User: The target is a DUF861 domain-containing protein from Actinomycetota, and the binder is an 88-residue minibinder.

Target sequence: MSSRILWSSGTLEHESLPDGQVREGSPTTAVWEAPVADLSCGLWEHTVGVSTDVESAEIFVVLSGRARIEIEGQDPLEVGPGDVVELAAGARTVWHVSQTLRKFWVMP

Starting design: DEEELESLLEELLSRGEPGVVVVEEENFKVFFVVTEDGDFVAMVVPSRGSDVDDEERRRLKRLLRKLVKFDPKAFERWLERFEKLLKR

The predicted pose of the binder on its target:
Amino acid sequence: MSSRILWSSGTLEHESLPDGQVREGSPTTAVWEAPVADLSCGLWEHTVGVSTDVESAEIFVVLSGRARIEIEGQDPLEVGPGDVVELAAGARTVWHVSQTLRKFWVMP
Amino acid sequence: DEEELESLLEELLSRGEPGVVVVEEENFKVFFVVTEDGDFVAMVVPSRGSDVDDEERRRLKRLLRKLVKFDPKAFERWLERFEKLLKR
Repeated sequence: MSSRILWSSGTLEHESLPDGQVREGSPTTAVWEAPVADLSCGLWEHTVGVSTDVESAEIFVVLSGRARIEIEGQDPLEVGPGDVVELAAGARTVWHVSQTLRKFWVMP
Repeated sequence: DEEELESLLEELLSRGEPGVVVVEEENFKVFFVVTEDGDFVAMVVPSRGSDVDDEERRRLKRLLRKLVKFDPKAFERWLERFEKLLKR
């Protein structure tokens, strides 16, 4: 057994979203892929605004921020720090980010 | 090294900064996500192609129980999810 800090505080490098994905504001996103053997995981961050996406299968935990996530075929989710969400591959989502949101994600 | 994990979590929690601590075991990983609210969430991920045996399961439960002092509600949620993941 070994324990280490995988991530602690810091800024992520953001990029603009494609125009077709932006519904409100000028949100940007960042992704950081963690150096963990044999597992796809990392951080994702989305600034204030509204965007659409088609998701990969993943489970995530919110570190900071707040959003409402519309998911096609499901009731919308209100998420904030400590909430755990599972997304099915191909899920069509609308992210209404009211406070810049950072999440830790794991892809099975 | 459970004392090392507790020390790392206490460090992040005392700073009030979000972060992620990973614990690597032979057949699974645990990610402890420290949130901006000063709580944490544990996410257990089995290694690809591996089963987690009963001894490993017991060790993980002891580890999570020692950490309940940081977030008792999160412990209950993760214990339930952990049981589901390990039944396979």

How does this design sit on the target?

Reply: All structures and outcomes here are computed predictions, with no experiment to confirm them. The binder's first strand pairs with the target's N-terminal strand through backbone hydrogen bonds from binder Val20, Val22 and Glu24. Binder Phe31, Val33, Val41 and Met43 cover a hydrophobic face that includes target Leu6, Leu39, Val61, Leu63 and Phe104. This design is the current lead until a variant beats it.

User: Is K29Y a gain or a loss for binding?

Reply: Seemingly neither; the prediction is a wash. Binder Lys29, on the second strand, rests against target Val36. The tyrosine ring also reaches target Leu39, but the broader contact brings no clear benefit, so lysine stays.

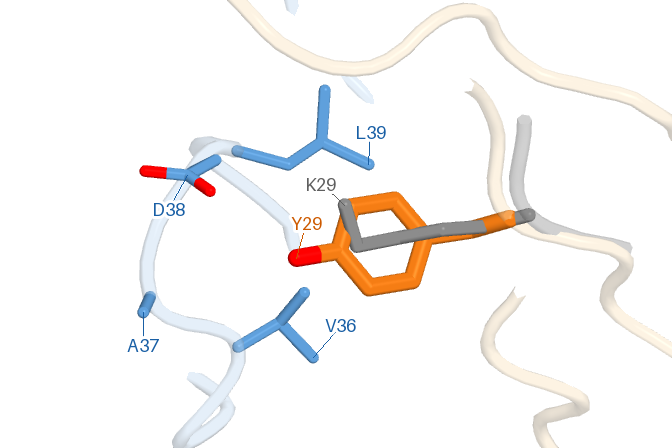
K29Y, with the old side chain gray, the new one orange, and target Val36, Ala37, Asp38 and Leu39 blue. Each close-up shows one of several predicted models, with close polar atoms joined by dashes; the text follows the consensus of the predictions, so the two can differ.

User: Is binding enhanced by E25Q+D37E?

Reply: No, predicted binding is essentially unaltered. Both are binder loop positions. Gln25 touches target Met1 as glutamate did, while the longer Glu37 stays against target Pro81 and adds a salt bridge to target Arg66. Neither substitution is kept.

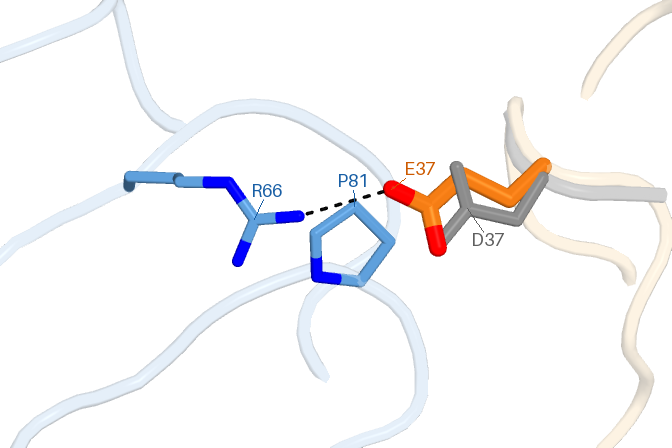
D37E with target Arg66 and Pro81.

User: Say whether V33I hurts or helps.

Reply: Neither, as modelled. Binder Val33, on the second strand, meets target Val61, Leu63 and Phe104. Isoleucine meets the same residues, suggesting room for an extra carbon but little reward. Valine stays.

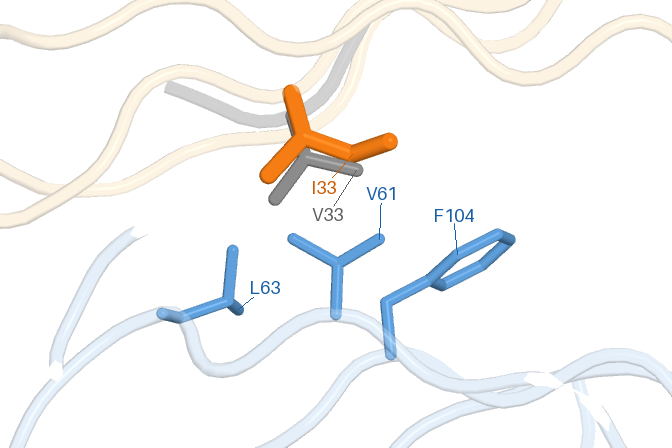
V33I with target Val61, Leu63 and Phe104.

User: Would E36S be a step backward?

Reply: No, the prediction is more like standing still, and the current lead is unchanged. In this binder loop, serine gives up glutamate's contact with target Pro81 and hydrogen-bonds to the backbone of target Leu63 instead of Gly65. The backbone-to-backbone bond with Leu63 survives and may matter more than the side chain.

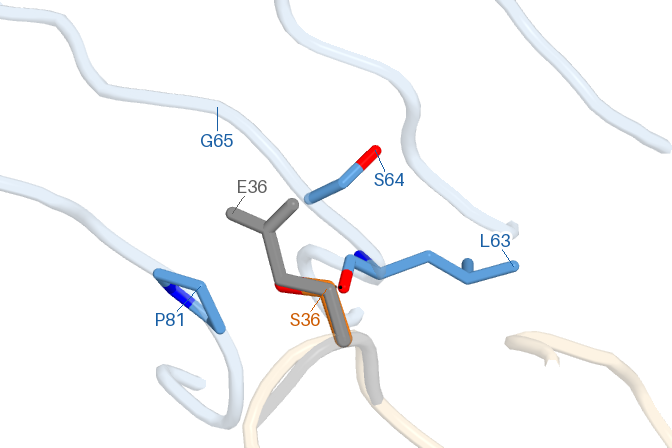
E36S with target Leu63, Ser64, Gly65 and Pro81.

User: Tell me whether V34L gains or loses affinity.

Reply: It gains predicted affinity and becomes the current lead. At this position on the binder's second strand, valine and leucine both only graze target Leu63, so the contacts do not explain the gain. Leucine may improve packing within the binder.

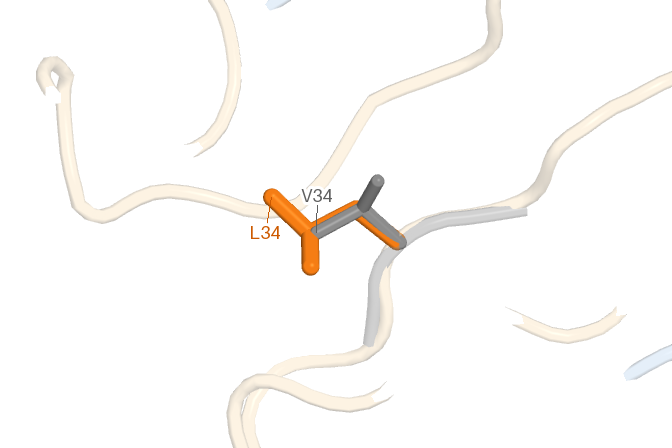
V34L, with no target residue close enough to be drawn.

User: On top of V34L, is D39S+W78N a gain or a loss?

Reply: A large predicted gain, and both substitutions join the current lead. Binder position 39, on the third strand, has no lasting target contact before or after. In the third helix, Trp78 has none either, and Asn78 only brushes target Val84.

The main differences lie further along that helix. Binder Arg81 now meets target Glu86, and binder Leu85 reaches target Ala57 and Val106, although binder Met43 leaves target Ile59 and Val106. Removing the bulky tryptophan may let the helix settle against the target, but neither substitution can be credited alone.

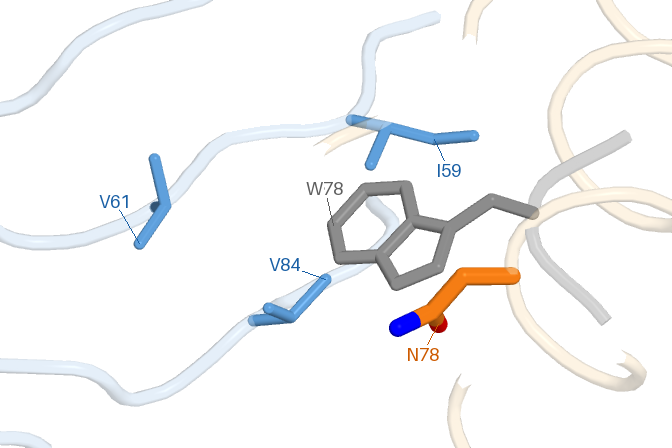
W78N with target Ile59, Val61 and Val84.

User: Does E10K+M43L enhance binding?

Reply: No, computed binding is about the same, and neither is kept. The charge reversal in the binder's first helix makes no stable target contact. On the third strand, leucine lies against target Val61 as methionine does, one hydrophobic side chain standing in for another.

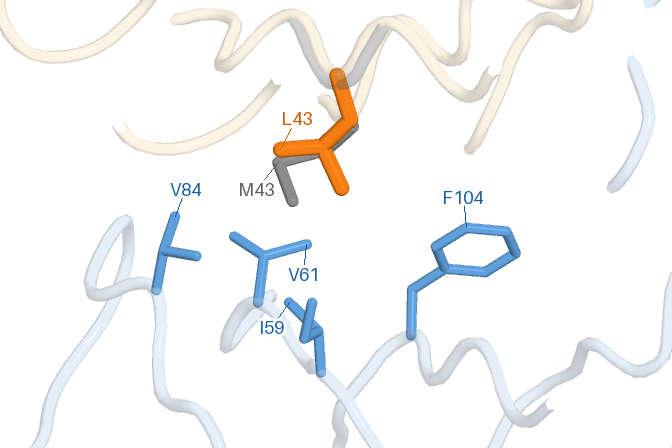
M43L with target Ile59, Val61, Val84 and Phe104.

User: Does E2D+V41P help or hurt?

Reply: It hurts predicted binding badly and is dropped. Binder Val41, on the third strand, sits against target Val61 and Gly82, whereas proline hardly reaches Val61. In the first helix, Asp2 loses glutamate's faint contact with target Met1. Proline lacks a backbone amide hydrogen and tends to distort strands, making it the likelier cause, though it is not tested alone.

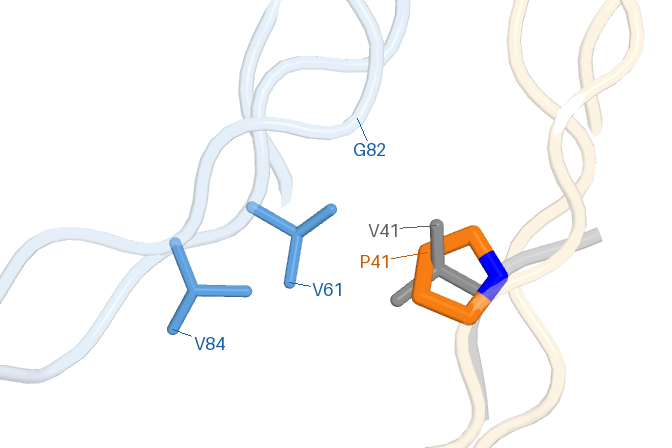
V41P with target Val61, Gly82 and Val84.

User: Would G19S+T35A set the binder back?

Reply: Yes, modelled binding worsens sharply, so the current lead stands. Binder Gly19, on the first strand, skims target Trp7, Ser8 and Leu63; serine presses on Ser8, while binder Leu12 and Arg15 lose their packing there. On the second strand, Ala35 keeps threonine's contacts with target Leu63 and Pro81 but lacks its hydroxyl and strand-favoring branch. Either substitution could contribute.

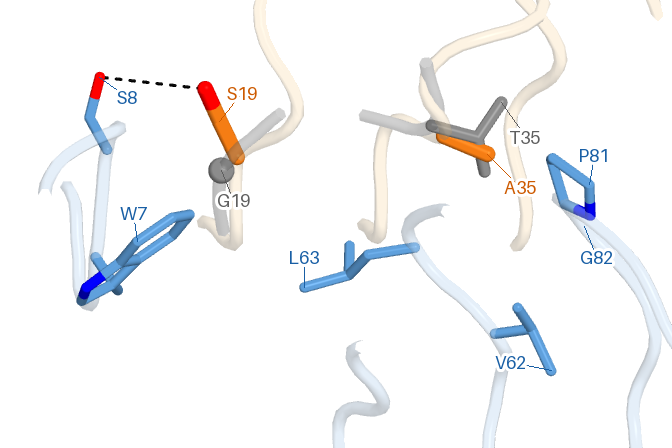
G19S+T35A with target Trp7, Ser8, Leu63 and Pro81.

User: Does V20I+K29Y gain or lose affinity?

Reply: It loses a great deal of predicted affinity and is set aside. On the binder's first strand, Ile20 retains valine's backbone bonds to target Leu6 and Trp7 and its packing with Leu6 and Phe104. Binder Tyr29 adds target Leu39 and a hydrogen bond to the backbone of target Ala37. However, binder Phe31 loses target Val36, and binder Val33 loses target Phe104, so the larger side chains may displace their neighbors.

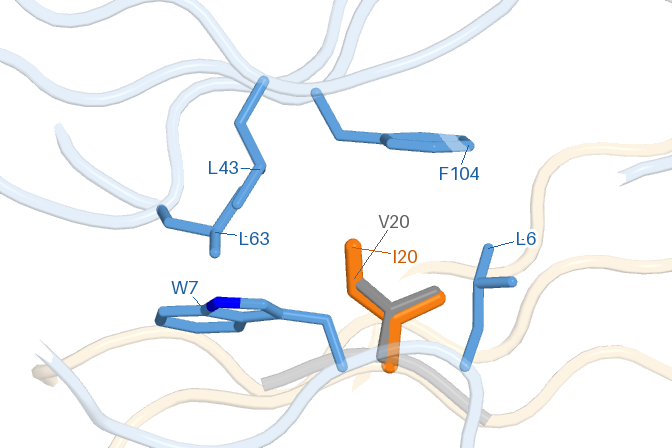
V20I with target Leu6, Trp7, Leu43, Leu63 and Phe104.

User: Is K29Y+V33I a gain or a loss?

Reply: A predicted loss, so neither is kept. Binder Ile33 holds valine's contacts and Tyr29 again reaches target Leu39 and Ala37, but binder Phe31 again parts from target Val36. Each substitution is neutral alone in the starting design, so either their pairing or the changed background appears to matter.

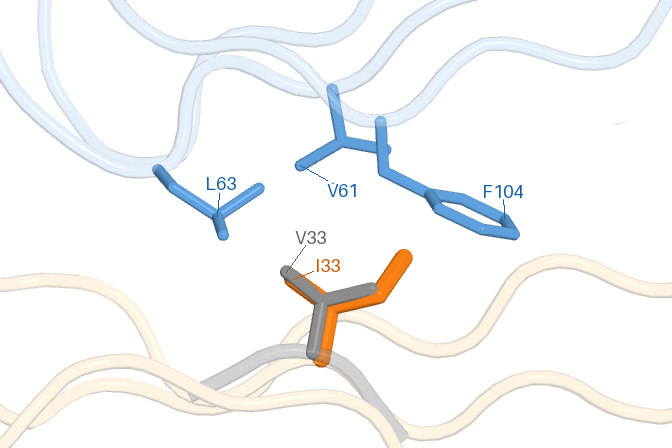
V33I with target Val61, Leu63 and Phe104.

User: Is binding enhanced by V20W+F82Y?

Reply: No, it is predicted to be greatly diminished, and the pair is dropped. Binder Trp20 extends to target Trp32 and Leu43 but loses the backbone bond to target Trp7. In the third helix, Tyr82 keeps phenylalanine's contacts with target Ile59 and Val106. Tryptophan may pry the paired strands apart, though a hydroxyl near that hydrophobic patch could also be costly.

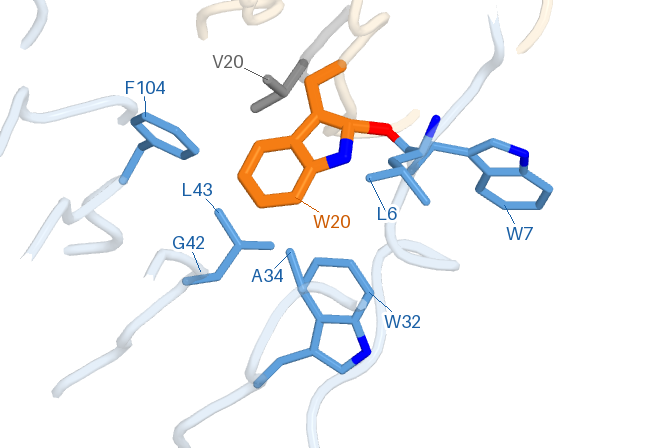
V20W with target Leu6, Trp7, Trp32, Leu43 and Phe104.

User: Say whether E24L hurts or helps.

Reply: It hurts, by the prediction, so glutamate stays. On the binder's first strand, leucine preserves the backbone bond to target Ser2 but cannot form Glu24's salt bridge with target Arg4. The bridge from binder Arg81 to target Glu86 also disappears. This suggests that a negative charge suits the spot beside Arg4.

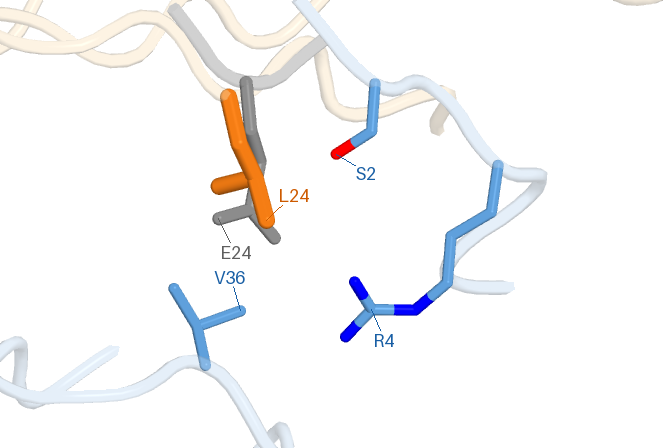
E24L with target Ser2, Arg4 and Val36.

User: Would V20I alone be a step backward?

Reply: No, expected binding stands still, and valine remains. Binder Ile20 keeps both backbone bonds and adds target Leu63, while binder Val33 loses target Phe104. The large loss with V20I+K29Y therefore seems to require the tyrosine, alone or in combination.

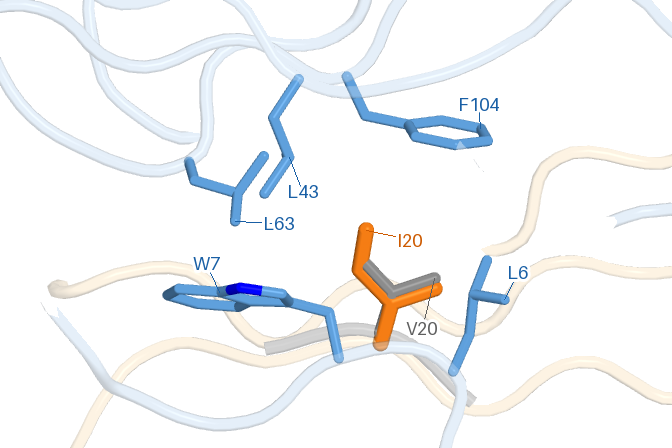
V20I with target Leu6, Trp7, Leu63 and Phe104.

User: Tell me whether G19S alone gains or loses affinity.

Reply: It loses predicted affinity, so glycine stays. Binder Ser19 again leans on target Ser8, and the first helix's contacts shift: binder Leu8 loses target Ser3 and Arg4, and binder Leu12 replaces Glu11 against target Ile5. Even a small side chain may crowd this junction. The loss is milder than with G19S+T35A, suggesting that T35A adds harm in that pair.

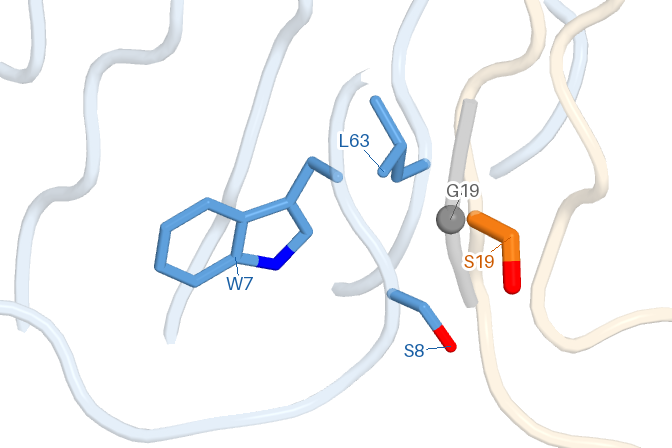
G19S with target Trp7, Ser8 and Leu63.

User: Is V20I+V33I a gain or a loss?

Reply: Seemingly a wash in the prediction, leaving the current lead in place. Both binder isoleucines keep the valines' contacts, and Ile20 adds packing against target Trp7 and Leu63. The patch appears to tolerate modest growth, which further implicates Tyr29 in the losses when it accompanies either isoleucine.

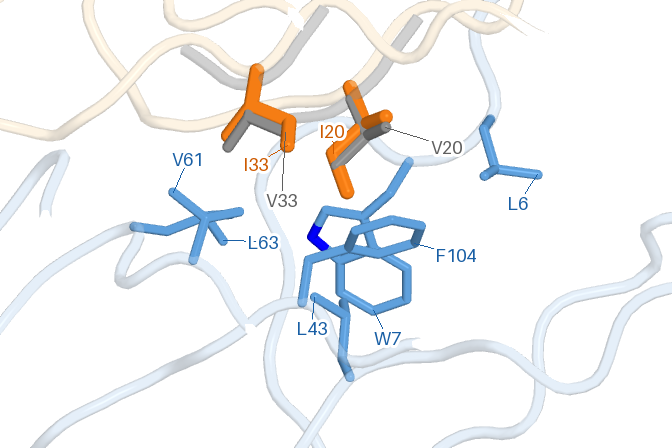
V20I+V33I with target Leu6, Trp7, Val61, Leu63 and Phe104.

User: Does K29R+E36V enhance binding?

Reply: No, modelled binding is essentially unaltered, and neither is kept. Binder Arg29 adds target Leu39 and a bond to the backbone of target Ala37, as tyrosine can, yet binder Phe31 stays on target Val36. Binder Val36 loses glutamate's hydrogen bond to target Gly65 but retains the backbone bond with target Leu63, as serine does.

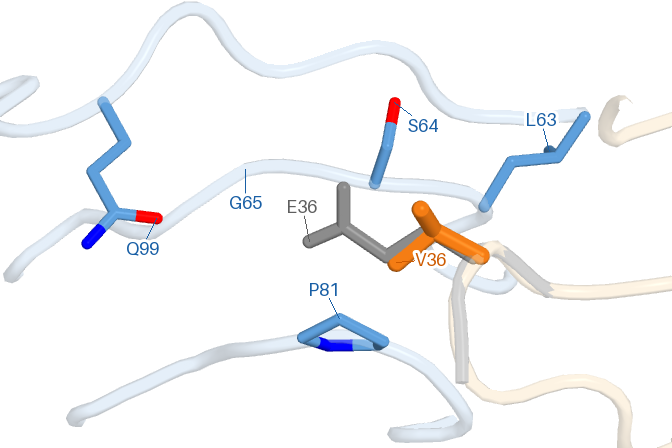
E36V with target Leu63, Ser64, Gly65 and Pro81.

User: Which design is best overall?

Reply: The one carrying V34L+D39S+W78N, which is predicted to bind far better than the start and has a confidently modelled interface.

Final sequence: DEEELESLLEELLSRGEPGVVVVEEENFKVFFVLTEDGSFVAMVVPSRGSDVDDEERRRLKRLLRKLVKFDPKAFERNLERFEKLLKR

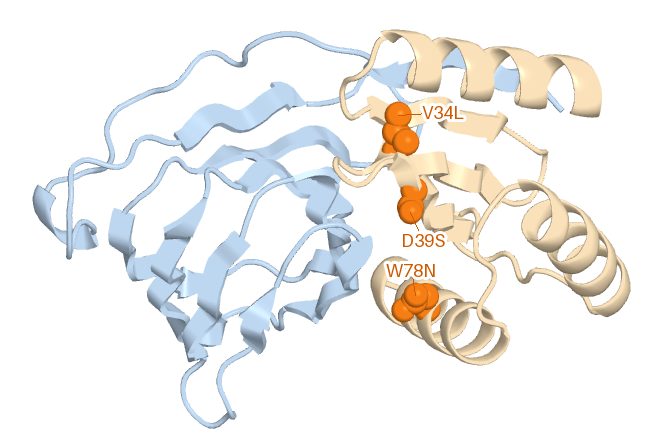
The final complex, with the target pale blue, the binder pale orange, and the V34L, D39S and W78N side chains as orange spheres.

User: What does this target want from a binder?

Reply: The predictions favor a paired strand beside a broad hydrophobic contact. Binder positions 20, 22 and 24 supply backbone bonds, with glycine preferred at 19, valine or isoleucine at 20, and glutamate at 24 facing target Arg4. Binder Phe31, valine or isoleucine at 33, Val41, and methionine or leucine at 43 cover the face around target Leu6, Val61 and Phe104. Binder position 36 bonds through its backbone and accepts varied side chains.

They also favor binder Leu34 and the Ser39 and Asn78 pair, though these scarcely touch the target. With them, the third helix lays Phe82 and Leu85 on target Ile59 and Val106 and pairs Arg81 with target Glu86.

In the binder, the predictions argue against serine at 19 and leucine at 24 and, from combined substitutions only, against proline at 41, alanine at 35, tyrosine at 29, and tryptophan at 20 with tyrosine at 82. Extra contacts alone often bring no predicted gain, so preserving the strand pairing and neighboring packing comes first.